Side-chain replacements in a minibinder against a Marinicella acetyltransferase

Covering a polar protein surface means displacing water from charged groups, which then need new partners. The target here, a GNAT family acetyltransferase from Marinicella, poses this problem across strands and loops where basic and acidic side chains lie among aromatic and aliphatic ones. All structures and binding effects described below are computed, and however reasonable they seem, none has been measured.

Target sequence, possibly a single domain of the protein: MSFEFKEYDVKSICYPQAWDLREQVLRTPLGLSLTAKDRDSDQNCWHFGLFKNNQIIATVTIEPQDVANDKPQHVKLRQMVVSPDFQNQGLGQKLIKNTEQALHEKSVTSIILAARLPAVKFYQKLGYKPRGSVYHHLRIDHRDMWKNLD

Starting binder, 93 residues: QLQLPPNMTAEQVADAIYNYLREQKRARGGEDDEELSPGNVTPEDVEAFRREFRRLLKRQPRYAGMSDAELNAVIRETESNGELYWFAWLLRQ

Predicted starting complex, target first:
């Protein structure tokens, strides 16, 4: 049985499922929800997922930063989630590695992200390096991390 | 404005600059601005930041005697062009 890696957008059938997954895993435990700002931001992002039997089970959102450029080279990685039903199977690593390959094919050279503190070691194992100090944001501690793709 | 202790390496200087810029952005923009404001950083913005990075490095005894070319090599060894983008991005915020 395999998982399919695909890019999707806000018009894709899977988008409501990806939205619910992000909200359930990232926001609800903190007493928060996704908002209209998140929906507006999603319109200007690239989205990638892992699918099993046409069901999205892991998702990540990529926010290009060079908006005046036809080929953005710098992106923020946001809202990475693996379904609780599929944890501890290396799917987070699989999602990120495939996303990095897709981003490299889009000429992206630089990724930054704000890692929640429990996820810092996960990203370090994938070659992301911390930058700056721990800070508190949206009710949980974070640290910025970056990776060069070229 | 940014005051640095003596005897810092380029990596420590970079961390201090990043923390300073991050705090300035947080104080001005709050969490929503910071998260949802795409950057429009140009190559000129990155070069302006590189110039400031050299200036701050020259204030450290370890680097005080270096030419701009030597300092640029130190910066390249410490930070990739992609990392310099994010510094410039913060600076413009």
């Amino acid at each position: 049985m395999s998982f399919e890696f695909k890019e999707y957008d806000v018009k894709s059938i899977c988008y409501p499922q990806a939205w619910d997954l992000r909200e359930q895993v990232l926001r609800t435990p903190l007493g928060l929800s996704l908002t209209a700002k998140d929906r507006d931001s999603d319109q200007n992002c690239w989205h990638f997922g892992l699918f099993k039997n046409n069901q999205i089970i892991a998702t990540v959102t990529i926010e290009p930063q060079d908006v005046a450029n036809d080929k953005p080279q710098h992106v923020k990685l946001r809202q990475m989630v693996v379904s609780p039903d599929f944890q501890n199977q290396g799917l987070g690593q699989k999602l990120i590695k495939n996303t990095e390959q897709a981003l490299h094919e889009k000429s992206v050279t630089s990724i930054i992200l704000a890692a929640r503190l429990p996820a810092v070691k996960f990203y370090q194992k994938l070659g992301y390096k911390p930058r700056g100090s721990v800070y508190h944001h949206l009710r949980i501690d974070h640290r910025d991390m970056w990776k060069n793709l070229d | 404005q940014l005051q640095l202790p003596p005897n810092m390496t380029a990596e420590q200087v970079a961390d201090a600059i990043y923390n300073y810029l991050r705090e300035q952005k947080r104080a001005r923009g709050g969490e929503d601005d910071e998260e949802l404001s795409p950057g429009n950083v140009t190559p000129e913005d990155v070069e302006a930041f590189r110039r400031e990075f050299r200036r701050l490095l020259k204030r450290q005894p370890r680097y005080a005697g270096m030419s701009d070319a030597e300092l640029n090599a130190v910066i390249r060894e410490t930070e990739s062009n992609g990392e310099l983008y994010w510094f410039a991005w913060l600076l413009r915020q």

The binder starts with helix 1 against the target stretch from Arg131 to Tyr135, an acidic loop near the target's Lys37, Arg78 and His137, and helix 4 against the strands bearing His74 and Ile112. Each candidate is made from and compared with the baseline, the best design up to that point. Replacements always refer to the binder.

1. Asp33→Glu gives a better predicted binder. Neither side chain at this loop position holds a steady contact with the target. Elsewhere, the binder's Asn40 comes to rest against target Ala68, and its Trp86 against target Ile111. The longer acid may act indirectly by shifting the loop, although its own contacts offer no explanation. Glu33 enters the baseline.

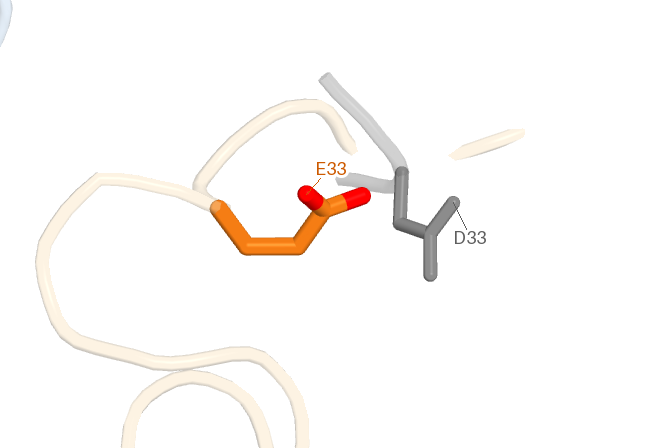
Asp33→Glu, with the old binder laid onto the new pose and no target residue near enough to draw; close-ups show old side chains in gray, new ones in orange and target residues in blue. Throughout, dashed lines are the polar contacts of just the one model drawn; some don't hold up in repeat predictions, and the text doesn't count them.

2. With Asp15→Tyr, computed binding goes down sharply. In helix 1, Asp15 forms a salt bridge with target Arg131 and a hydrogen bond to the backbone of target Gly132. The variant cannot be placed reliably on the target, plausibly because a bulky, neutral ring is a poor substitute for a compact carboxylate beside arginine. Asp15 stays.

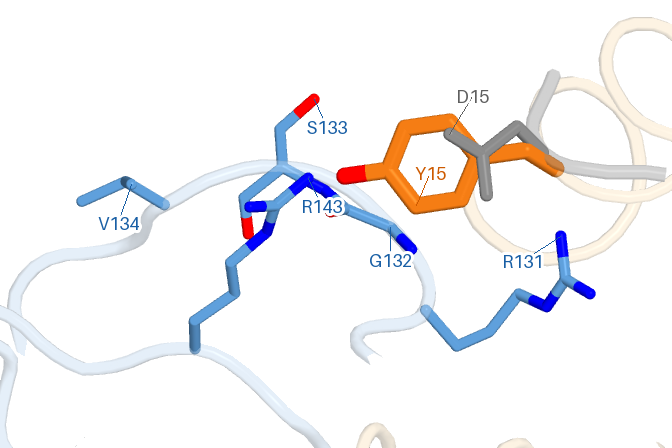
Asp15→Tyr, laid onto the earlier design's pose, with target Arg131, Gly132 and Ser133.

3. Gly82→Leu together with Trp86→Thr is predicted to weaken binding greatly. Both lie in helix 4, where Gly82 only grazes target Ser110 and Trp146. Trp86 lies against target Gln65, His74, Val75, Ile111 and Ile112 and hydrogen-bonds to Ser110. No dependable binding arrangement emerges for the variant. Threonine probably cannot fill the space left by the indole, and leucine may crowd its neighbours, but the effects cannot be separated. Both replacements are dropped.

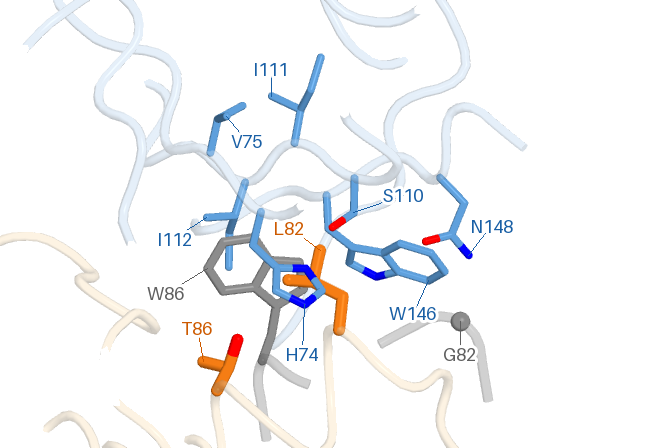
Trp86→Thr and Gly82→Leu, with target His74, Val75, Ser110, Ile112 and Trp146.

4. Predicted affinity decreases with Asp15→Thr and Asp32→Ser. Thr15 makes only glancing contact with target Arg131, lacking both the salt bridge and the backbone hydrogen bond of aspartate. Loop residue 32 goes from no steady contact to brushing target His137, and the binder's Glu35 loses its salt bridge to target Lys76. As with tyrosine, loss of charge at position 15 is a likely cause, though Ser32 may contribute. The baseline is unchanged.

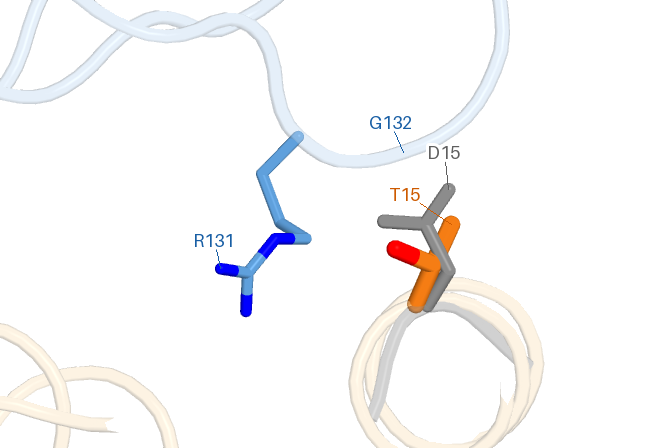
Asp15→Thr, with target Arg131 and Gly132.

5. Tyr18→Arg makes a far poorer predicted binder. From helix 1, Tyr18 leans on target Arg131 and Asp144 and hydrogen-bonds to the latter. Arginine could in principle pair with Asp144, yet the variant's position on the target becomes uncertain. Removing the flat ring and placing a positive charge beside Arg131 may both be costly. Tyr18 is retained.

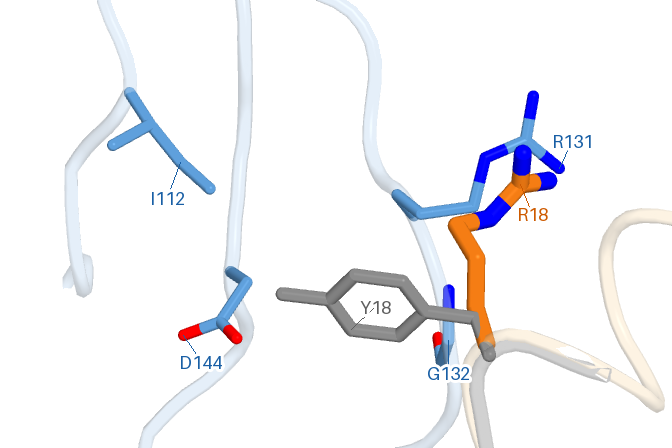
Tyr18→Arg, laid onto the earlier design's pose, with target Arg131, Gly132 and Asp144.

6. The modelled interface deteriorates with Asn19→Asp and Asn40→Gly. In helix 1, Asp19 reproduces the contacts of asparagine, touching target Gly132 and hydrogen-bonding to Ser133 and its backbone. Gly40 gives up the loop's contact with target Ala68 and merely skims Gln65. Among other shifts, the binder's Arg22 loses its hydrogen bond to target Tyr135, and its Glu35 the salt bridge to target Lys76. A glycine-loosened loop is a possible cause, but neither replacement is isolated. Neither is kept.

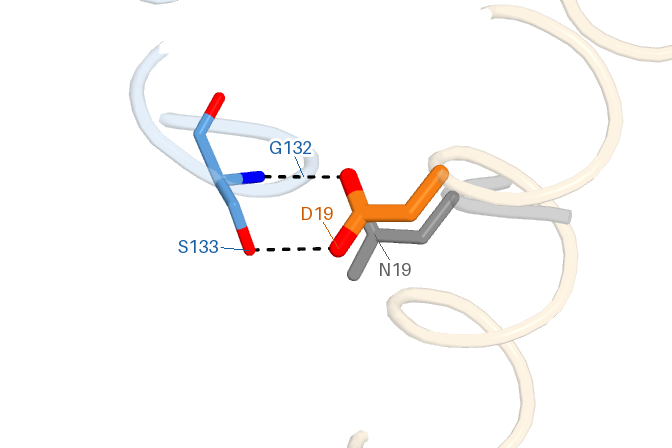
Asn19→Asp, with target Gly132 and Ser133.

7. Combining Arg22→Tyr with Asn40→Phe sends computed binding far down. Arg22, in helix 1, lies along target Tyr135, hydrogen-bonds to it and forms a salt bridge with Asp144, while Asn40 rests on target Ala68. With aromatic rings at both positions, the model finds no credible placement. This pair alone cannot show which ring is responsible, and the baseline stands.

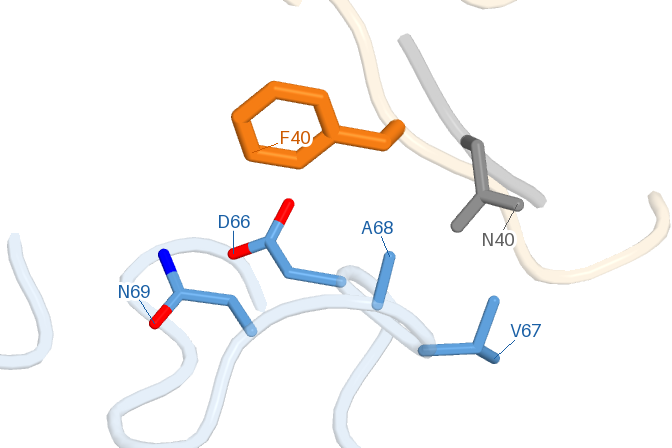
Asn40→Phe, with target Asp66, Val67, Ala68 and Asn69.

8. Arg22→Tyr on its own also greatly decreases predicted affinity. The complex is again ill defined, so this replacement suffices to account for the previous result, leaving the effect of Phe40 unknown. Arginine probably suits the spot because it can both lie against target Tyr135 and balance the charge of target Asp144, whereas tyrosine offers no charge. Arg22 remains.

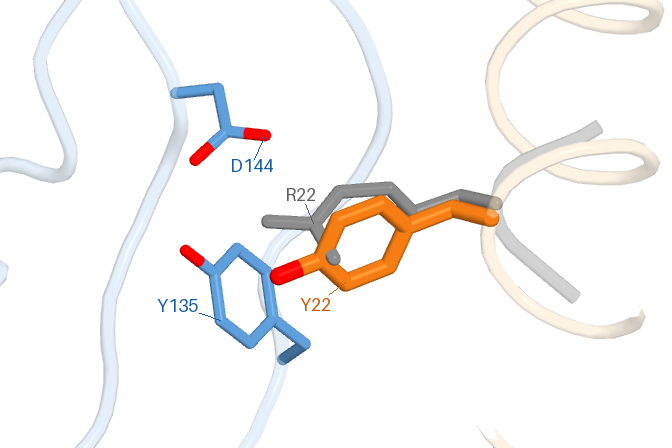
Arg22→Tyr, with target Tyr135 and Asp144.

9. For Glu34→Tyr, the modelled interface deteriorates severely. Glu34, in the acidic loop, touches target His137 and hydrogen-bonds to it. The tyrosine variant settles into no trustworthy arrangement, suggesting that a large neutral ring fits poorly where a flexible acid meets a largely basic region. It is set aside.

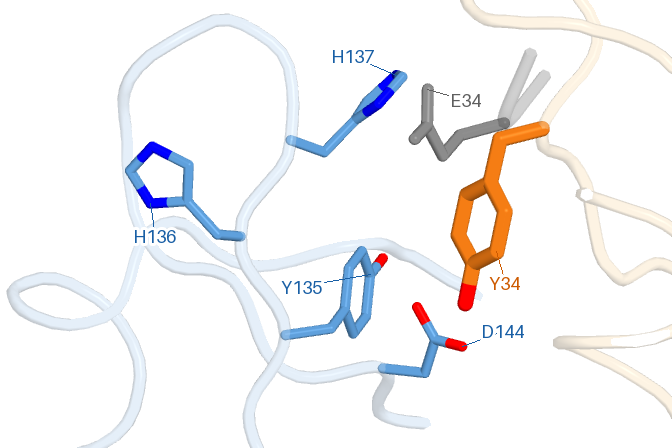
Glu34→Tyr, with target Tyr135, His136 and His137.

10. Ser37→Gln leaves predicted affinity essentially unchanged. Both loop side chains make only marginal contact with target Gln65, so the longer amide apparently finds no new partner. The binder's Asn19 loses some contact with target Ser133 without evident cost. The baseline keeps Ser37.

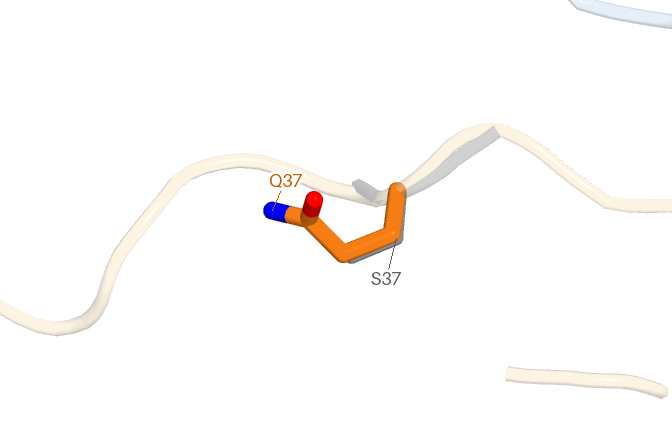
Ser37→Gln, with no target residue near enough to draw.

11. Asn19→Asp with Leu36→Glu is predicted to strengthen binding. Asp19 again preserves the contacts with target Gly132 and Ser133. In the loop, Leu36 hardly reaches target Lys76, whereas Glu36 forms a salt bridge with target Lys37. The binder's Glu31 also gains a backbone-to-backbone hydrogen bond with target Leu138, and its Asp32 meets target Leu32 and Arg139, although hydrogen bonds from helix 1 to target Gly132 and Tyr135 are lost. The new charge pair and closer loop are the likelier source of the gain, but Glu36 is not tested alone. Both replacements join the baseline.

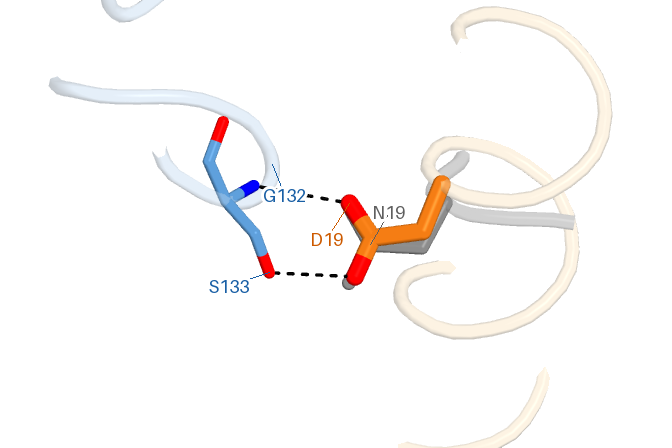
Asn19→Asp, with target Gly132 and Ser133.

12. Val41→Ala yields a poorer predicted binder. Neither residue at this loop position steadily contacts the target. The binder's Asp15 regains its hydrogen bond to target Gly132, but its Glu31 and Asp32 lose their contacts with target Leu138, Leu32 and Arg139. The branched valine may help support the loop from within the binder, and it is retained.

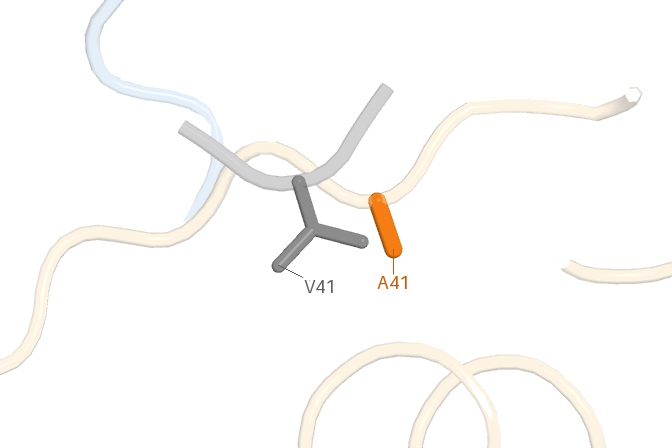
Val41→Ala, with no target residue near enough to draw.

13. Computed binding goes down steeply for Arg22→Tyr with Glu34→Asp. In this baseline, Arg22 still engages target Tyr135 and Asp144, and Glu34 now forms salt bridges with target Arg27 and Arg78, despite the like charge of nearby target Asp38. The variant has no well-defined bound position. A shorter acid might fall short of the arginines, but Tyr22 was enough to cause such a result earlier, so little can be inferred about Asp34. Both are discarded.

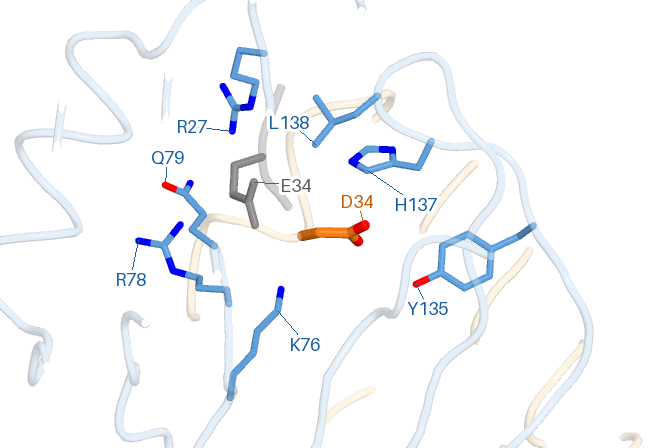
Glu34→Asp, laid onto the earlier design's pose, with target Arg27, Lys76, Arg78 and His137.

14. With Trp89→Leu, computed binding stays about level. In helix 4, Trp89 hydrogen-bonds to target Gln65 and lies against it and Lys76, both of which leucine only brushes. The binder's Glu31 and Asp32 lose contacts, while its Asp15 gains them with target Gly132 and its Pro38 with target Glu63. These shifts may offset each other, and the indole appears dispensable here. With no gain, Trp89 stays.

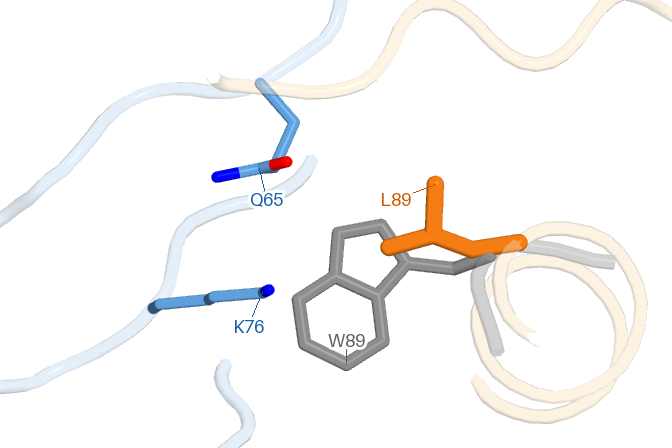
Trp89→Leu, with target Gln65 and Lys76.

15. Predicted affinity increases with Asn81→Glu. Asn81, in helix 4, has only a slight contact with target Asn148, and Glu81 has no steady contact at all. The contacts do not explain the gain, though glutamate's greater helix propensity or its attraction to distant basic groups could contribute. Glu81 is carried forward.

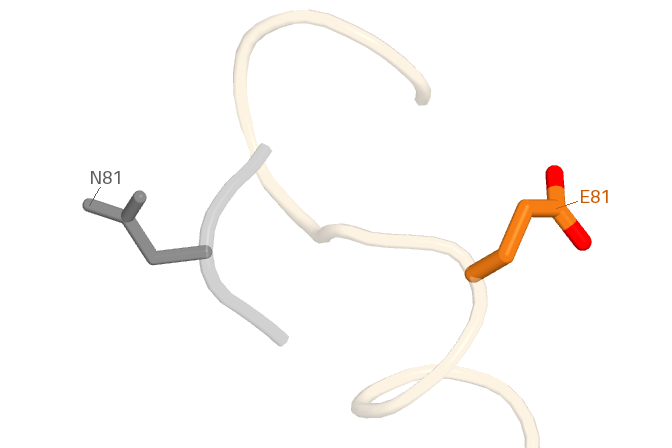
Asn81→Glu, with the old binder laid onto the new pose and no target residue near enough to draw.

16. Tyr18→Phe with Glu36→Met is predicted to weaken binding substantially. Phe18 still lies against target Arg131 and Asp144 but, lacking the hydroxyl, cannot hydrogen-bond to Asp144. Met36 touches target Lys37 and Ser41 without forming the salt bridge to Lys37. The binder's Asp32 also loses its salt bridge to target Arg139, and its Ser37 a hydrogen bond to target Glu63. Nonpolar contact seems unable to stand in for these polar pairings, although each replacement's share is unknown. Neither is adopted.

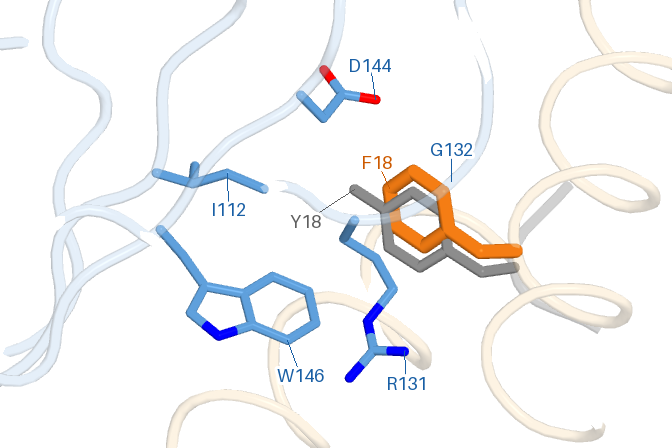
Tyr18→Phe, with target Arg131, Gly132 and Asp144.

The best design overall is candidate 15, which carries Asn19→Asp, Asp33→Glu, Leu36→Glu and Asn81→Glu. It is a far better predicted binder than the starting design, and its interface is modelled with confidence.

Final sequence: QLQLPPNMTAEQVADAIYDYLREQKRARGGEDEEEESPGNVTPEDVEAFRREFRRLLKRQPRYAGMSDAELNAVIRETESEGELYWFAWLLRQ

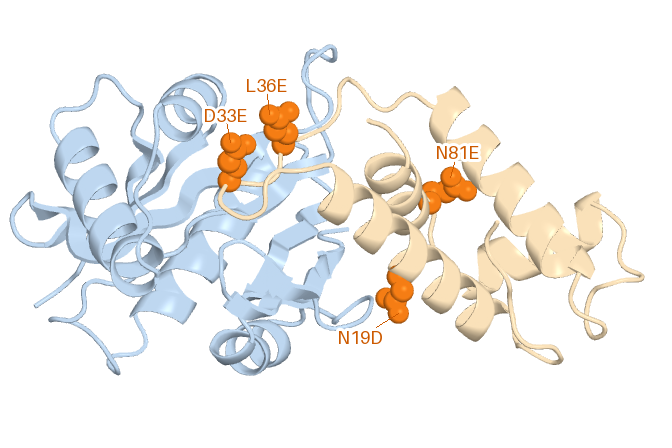
The final complex, with the target in pale blue, the binder in pale orange and the side chains that differ from the start as orange spheres.

In helix 1, the predictions favor an acid at position 15 for target Arg131, a tyrosine at 18 whose hydroxyl reaches target Asp144, and an arginine at 22 for target Tyr135 and Asp144. Aspartate and asparagine at 19 both hydrogen-bond to target Ser133.

In the loop, they favor acids facing the target's basic residues. In the final model, the binder's Asp32 pairs with target Arg139, its Glu33 and Glu36 with Lys37, its Glu34 with Arg27 and Arg78, and its Glu35 with Lys76. Valine is preferred to alanine at binder position 41, despite making no steady contact.

In helix 4, the binder's Trp86 covers the surface around target His74, Val75 and Ile112 and appears worth preserving, though it was replaced only alongside Gly82. Position 89 tolerates leucine, and 81 favors glutamate over asparagine. The predictions argue most clearly against tyrosine at binder positions 15, 22 and 34 and arginine at 18, and more generally against trading a paired charge or hydrogen bond for neutral bulk.